The target is a NifU-like protein from the Parcubacteria group: MNIYAQNILNHYQCPRHRGEMPAADASGRELNRSCGDEMTVYVKIKDGLVSAISFTGKGCAISTAAISILSEELIGLSKNEILKMDIDDIRKLLGIEISWRREKCALIGLRALQGALRSLGSDKL

The starting binder is a nanobody: QVQLVESGGALVQPGGSLRLSCAASGFSVSGKLTRWYRQAPGKEREWVAGMLRSGILTSYEDSVKGRFTISRDDARNTVYLQMNSLKPEDTAVYYCNVLYDEHYWGQGTQVTVSS

The site spans the target's helical residues E73, E81, D89, K92 and L93 and a loop containing I75, G76 and L77. Numbering runs sequentially along each chain, rather than by an antibody scheme. Every structure and outcome here is computed, not measured in a lab.

Each variant edits the working design, the best binder so far, and its edits are kept only where stated.

## Variant 1: L57F

Binder L57, in the CDR2 loop, rests against target D89, K92 and L93. How does L57F affect binding?

Prediction: Negative. No reliable pose emerges, perhaps because the ring is too bulky here.

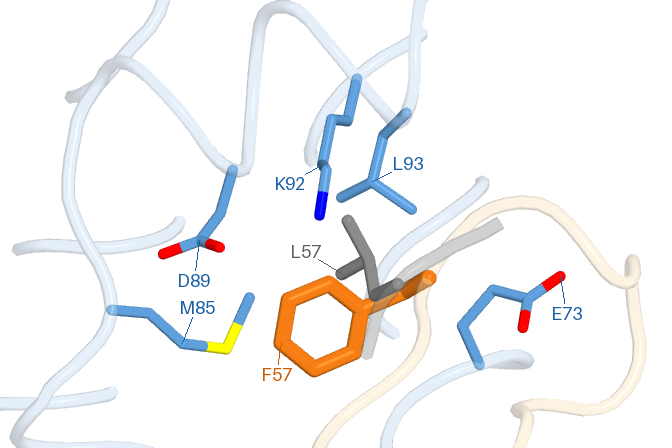
L57F near target D89, K92 and L93, with the old side chain gray, the new one orange and target residues blue. Only one of the repeated predictions is pictured each time, with dashes for its possible hydrogen bonds; the text follows the consensus of the predictions, so the two can differ.

## Variant 2: L52F+L57V

In CDR2, L52 touches target E73 and L77, while L57 meets D89, K92 and L93. What does L52F+L57V do to complex formation?

Prediction: It is strongly favoured, and both edits are kept. F52 adds target L74 and M85, V57 gives up K92, and binder R53 now lies against E73. The ring may fill a hydrophobic patch better, though neither edit can be credited alone.

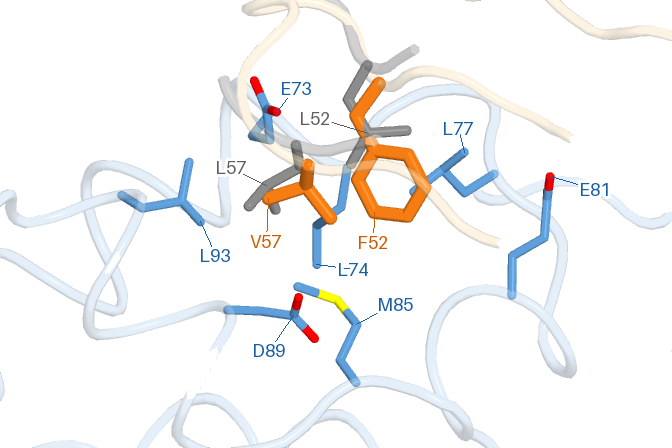
L52F+L57V with target E73, L74, L77, M85, D89 and L93.

## Variant 3: L99Y

L99, in CDR3, contacts target G76. Does L99Y reduce binding?

Prediction: No, it increases it, and the edit is kept. Y99 retains G76 and also reaches target L49, probably because its ring covers more surface.

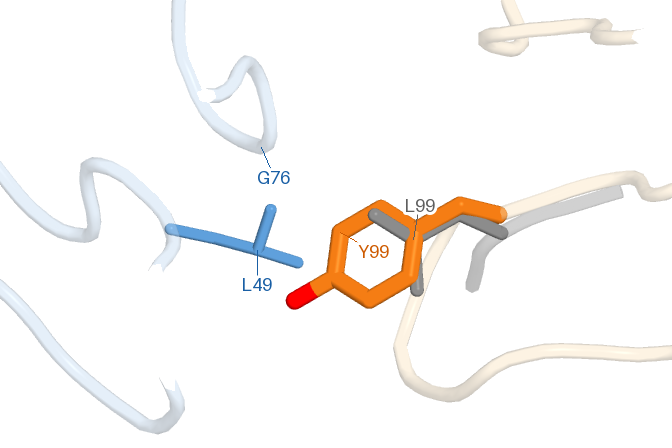
L99Y beside target L49 and G76.

## Variant 4: L33N

L33, in CDR1, lies against target G76 and L77. What is the effect of L33N on binding?

Prediction: Positive, so N33 joins the working design. It still touches L77 and hydrogen-bonds to the target backbone at I75. A small amide seems to suit this loop's accessible backbone.

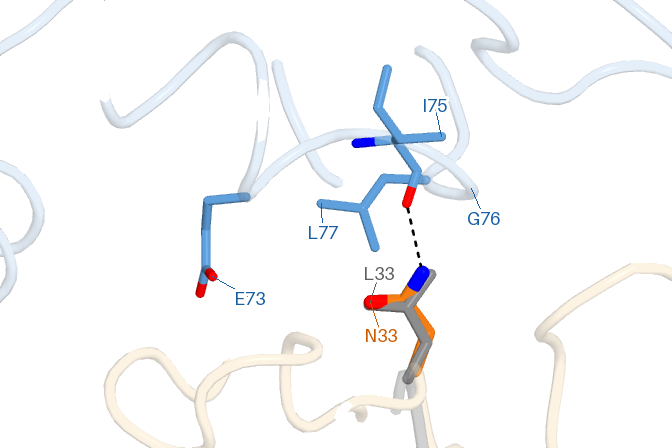
L33N beside target I75, G76 and L77.

## Variant 5: N33M

Binder N33 bonds to the target's I75 backbone and touches L77. How does complex formation fare with N33M?

Prediction: It is strongly disfavoured. M33 keeps only L77, and binder R53 loses its contact with E73. Methionine cannot replace the amide's hydrogen bond, which likely explains part of the cost.

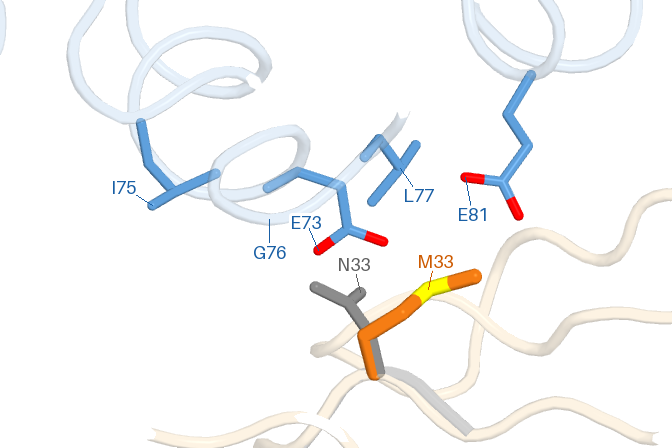
N33M with target E73, I75 and L77.

## Variant 6: R53F+I56T

In CDR2, R53 leans on target E73, and I56 on K92 and L93. Does R53F+I56T reduce binding?

Prediction: Yes, sharply. The binder cannot be placed with confidence. Losing a positive charge beside E73, losing nonpolar surface beside L93, or both could be responsible.

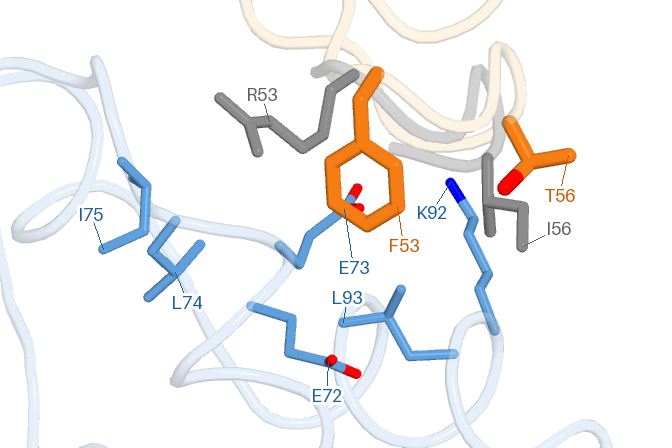
R53F+I56T laid onto the working design's pose, near target E73, K92 and L93.

## Variant 7: R53I

Binder R53 sits against target E73. What does R53I do to binding?

Prediction: Negative, and strongly so. No dependable pose is found. This acidic spot may prefer a long, positive side chain to a branched, nonpolar one.

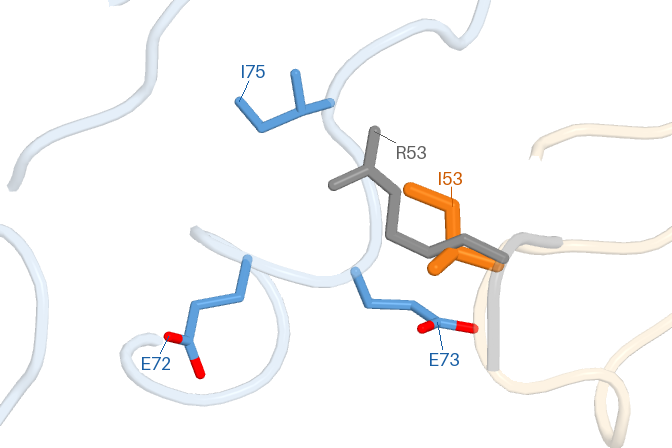
R53I laid onto the working design's pose, near target E72, E73 and I75.

## Variant 8: S54R

S54, in CDR2, hydrogen-bonds to target E73 through both backbone and side chain. What happens to complex formation with S54R?

Prediction: It is strongly disfavoured, and the pose is uncertain. Although arginine complements glutamate's charge, it probably cannot reproduce serine's close bonding geometry.

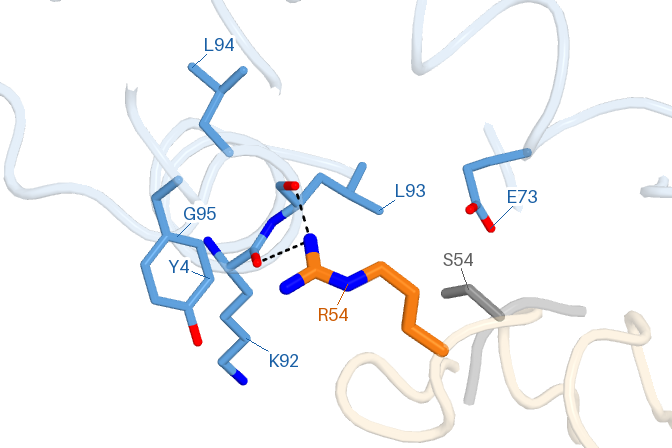
S54R with target Y4, E73, K92 and L93.

## Variant 9: Y99V+H103Q

In CDR3, Y99 covers target L49 and G76, while H103 only grazes L49. Does Y99V+H103Q weaken binding?

Prediction: No, binding roughly holds, and the working design stays. V99 loses G76, both new residues touch L49, and binder R35 adds packing against target E81. These gains and losses may cancel.

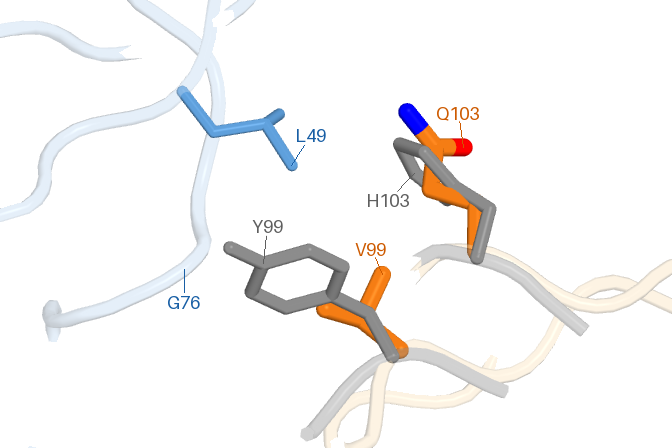
Y99V+H103Q beside target L49 and G76.

## Variant 10: F52Y

Binder F52 nestles among target E73, L74, L77 and M85. What is the effect of F52Y on binding?

Prediction: Negative. Y52 keeps L77 and hydrogen-bonds to target E81 but loses its other partners, and neighbouring contacts shift. Satisfying the hydroxyl may draw the ring off the hydrophobic patch.

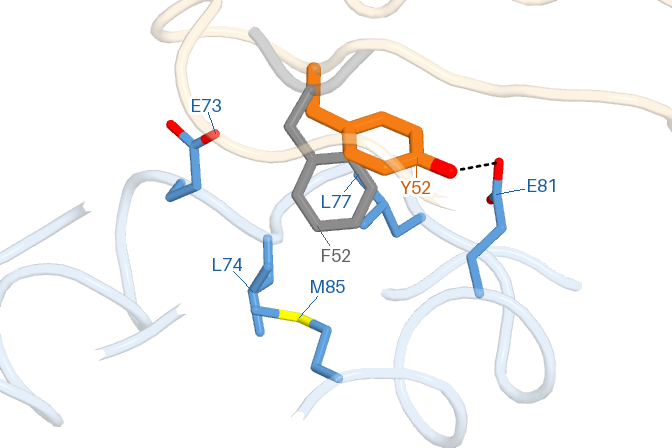
F52Y among target E73, L74, L77, E81 and M85.

## Variant 11: S59H

S59, in CDR2, just brushes target K84. How does S59H change complex formation?

Prediction: It is about the same, so the edit is not kept. H59 contacts target K84, M85 and D89, hydrogen-bonding to the last. Binder Y60 and D62 lose their hydrogen bond and salt bridge to K84, plausibly offsetting the gain.

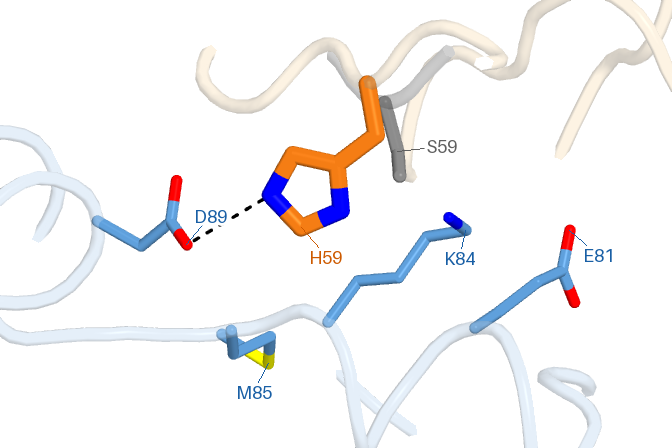
S59H near target K84, M85 and D89.

## Variant 12: F52H

Binder F52 contacts target E73, L74, L77 and M85. Does F52H reduce binding?

Prediction: No, binding is much the same, and F52 stays. H52 gives up L74 and M85 and hydrogen-bonds to E73. Binder R35, W47 and R53 gain contacts, while N33 and S54 lose their hydrogen bonds. This looks like an even trade.

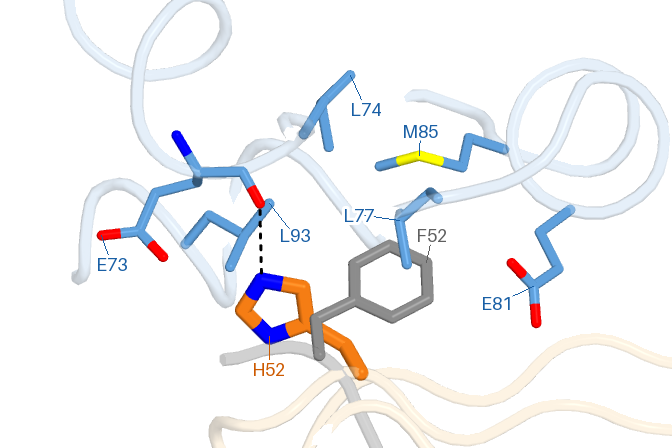
F52H among target E73, L74, L77 and M85.

## Variant 13: R35H

R35, in CDR1, forms a salt bridge with target E81 and a hydrogen bond to the G76 backbone. How does R35H affect binding?

Prediction: Very negatively. H35 makes only a hydrogen bond to E81, and binder Y60 loses its bond to K84. Histidine is probably too short and too weakly charged to do arginine's job.

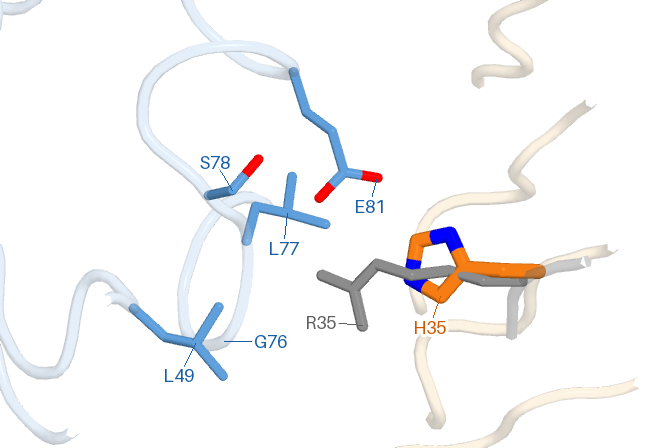
R35H with target G76, L77 and E81.

## Variant 14: I56Y

Binder I56 rests on target K92 and L93. What does I56Y mean for complex formation?

Prediction: It is strongly disfavoured. No trustworthy pose results, so contacts cannot show why, but a large ring may not fit against this helix.

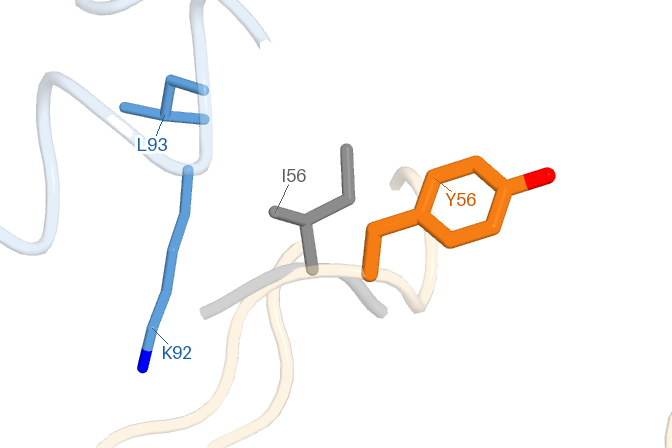
I56Y beside target K92 and L93.

## Variant 15: N33G

Binder N33 engages the target's I75 backbone and L77. Does N33G reduce binding?

Prediction: Yes, greatly. G33 makes no lasting contact, and binder Y60 loses its bond to K84, though R35 and R53 gain contacts. Removing the amide is the likely cost, and glycine may also loosen CDR1.

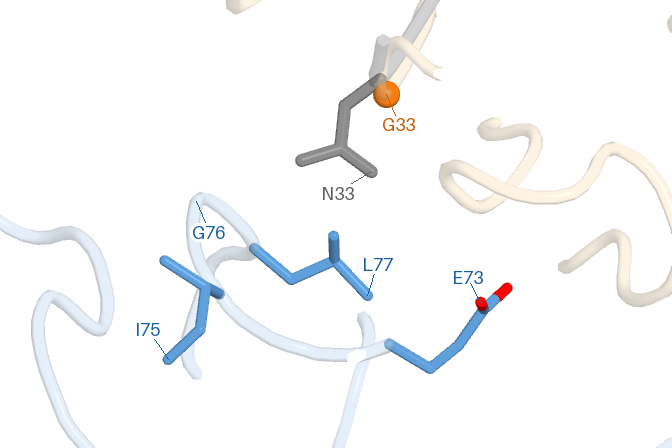
N33G near target I75, G76 and L77.

## Variant 16: R53S+Y99W

Binder R53 touches target E73, and Y99 touches L49 and G76. What is the effect of R53S+Y99W on binding?

Prediction: Strongly negative, with no convincing pose. The R53I result makes the loss of arginine a suspect, but the share due to W99 is unknown.

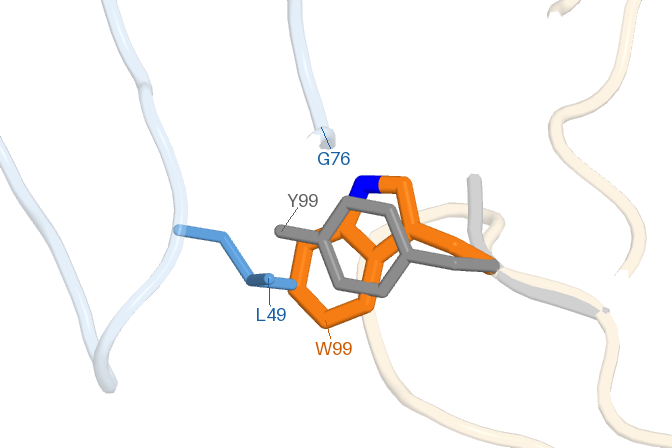
Y99W laid onto the working design's pose, beside target L49 and G76.

## Variant 17: N33D

Binder N33 hydrogen-bonds to the target's I75 backbone and lies against L77. How does complex formation respond to N33D?

Prediction: It is strongly disfavoured, and the binder's placement is unresolved. Aspartate has a similar shape but cannot donate a hydrogen bond, and target E73 and E81 may repel its charge.

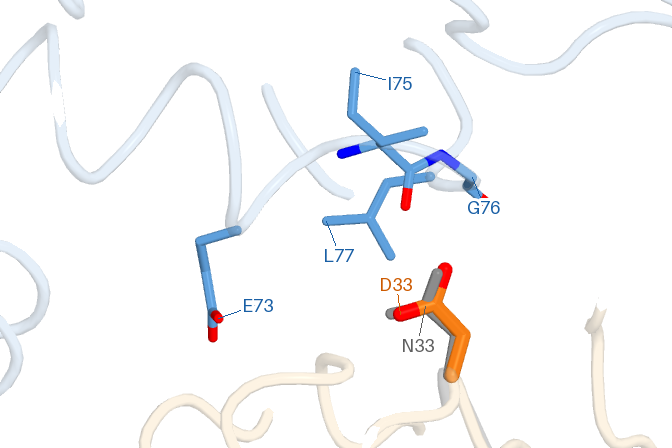
N33D laid onto the working design's pose, near target E73, I75 and L77.

## Variant 18: I56V+V57N

Binder I56 meets target K92 and L93, while V57 meets D89 and L93. Does I56V+V57N reduce binding?

Prediction: Yes, by a wide margin. No reliable pose forms. Together the edits may strip too much nonpolar cover from L93, though their effects cannot be separated.

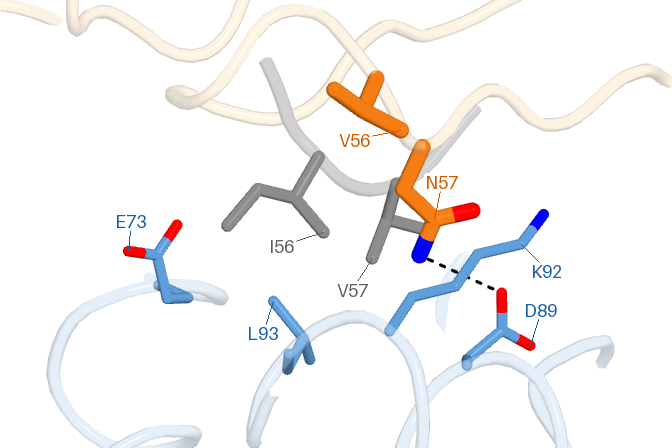
I56V+V57N with target D89, K92 and L93.

## What this target wants

The best design carries L33N+L52F+L57V+L99Y and is predicted to bind far better than the start, with a confidently modelled interface.

Its sequence is: QVQLVESGGALVQPGGSLRLSCAASGFSVSGKNTRWYRQAPGKEREWVAGMFRSGIVTSYEDSVKGRFTISRDDARNTVYLQMNSLKPEDTAVYYCNVYYDEHYWGQGTQVTVSS

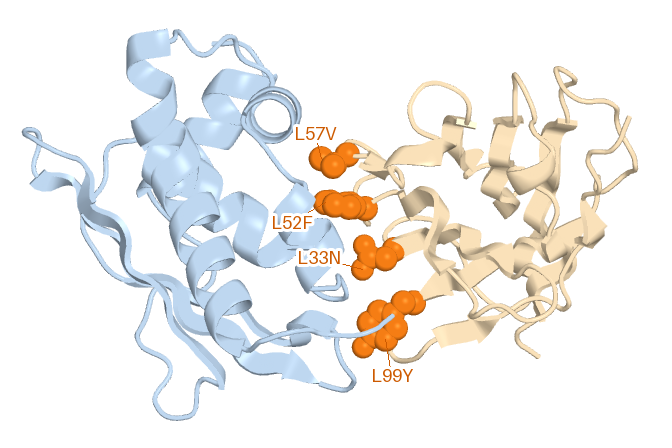
The final complex, with the target pale blue, the binder pale orange and side chains that differ from the start as orange spheres.

The predictions favour specific polar partners around the target's loop and the glutamates flanking it. Binder N33 offers a neutral amide to the I75 backbone, and long, positive R35 spans G76 and E81. R53 and the small hydroxyl of S54 attend to E73. In the framework, W47, Y60 and D62 engage target K84, with W47 also bonding to E81.

They also favour closely fitted packing: binder F52 against L74, L77 and M85, branched nonpolar I56 and V57 against L93, and Y99 over L49 and G76. Histidine at 52 does about as well, as does V99 paired with Q103.

They argue against large rings at 56 or 57, tyrosine at 52, arginine at 54, histidine at 35, replacing R53, and methionine, glycine or aspartate at 33. New contacts, like those of H59, may bring no predicted gain when existing ones are lost.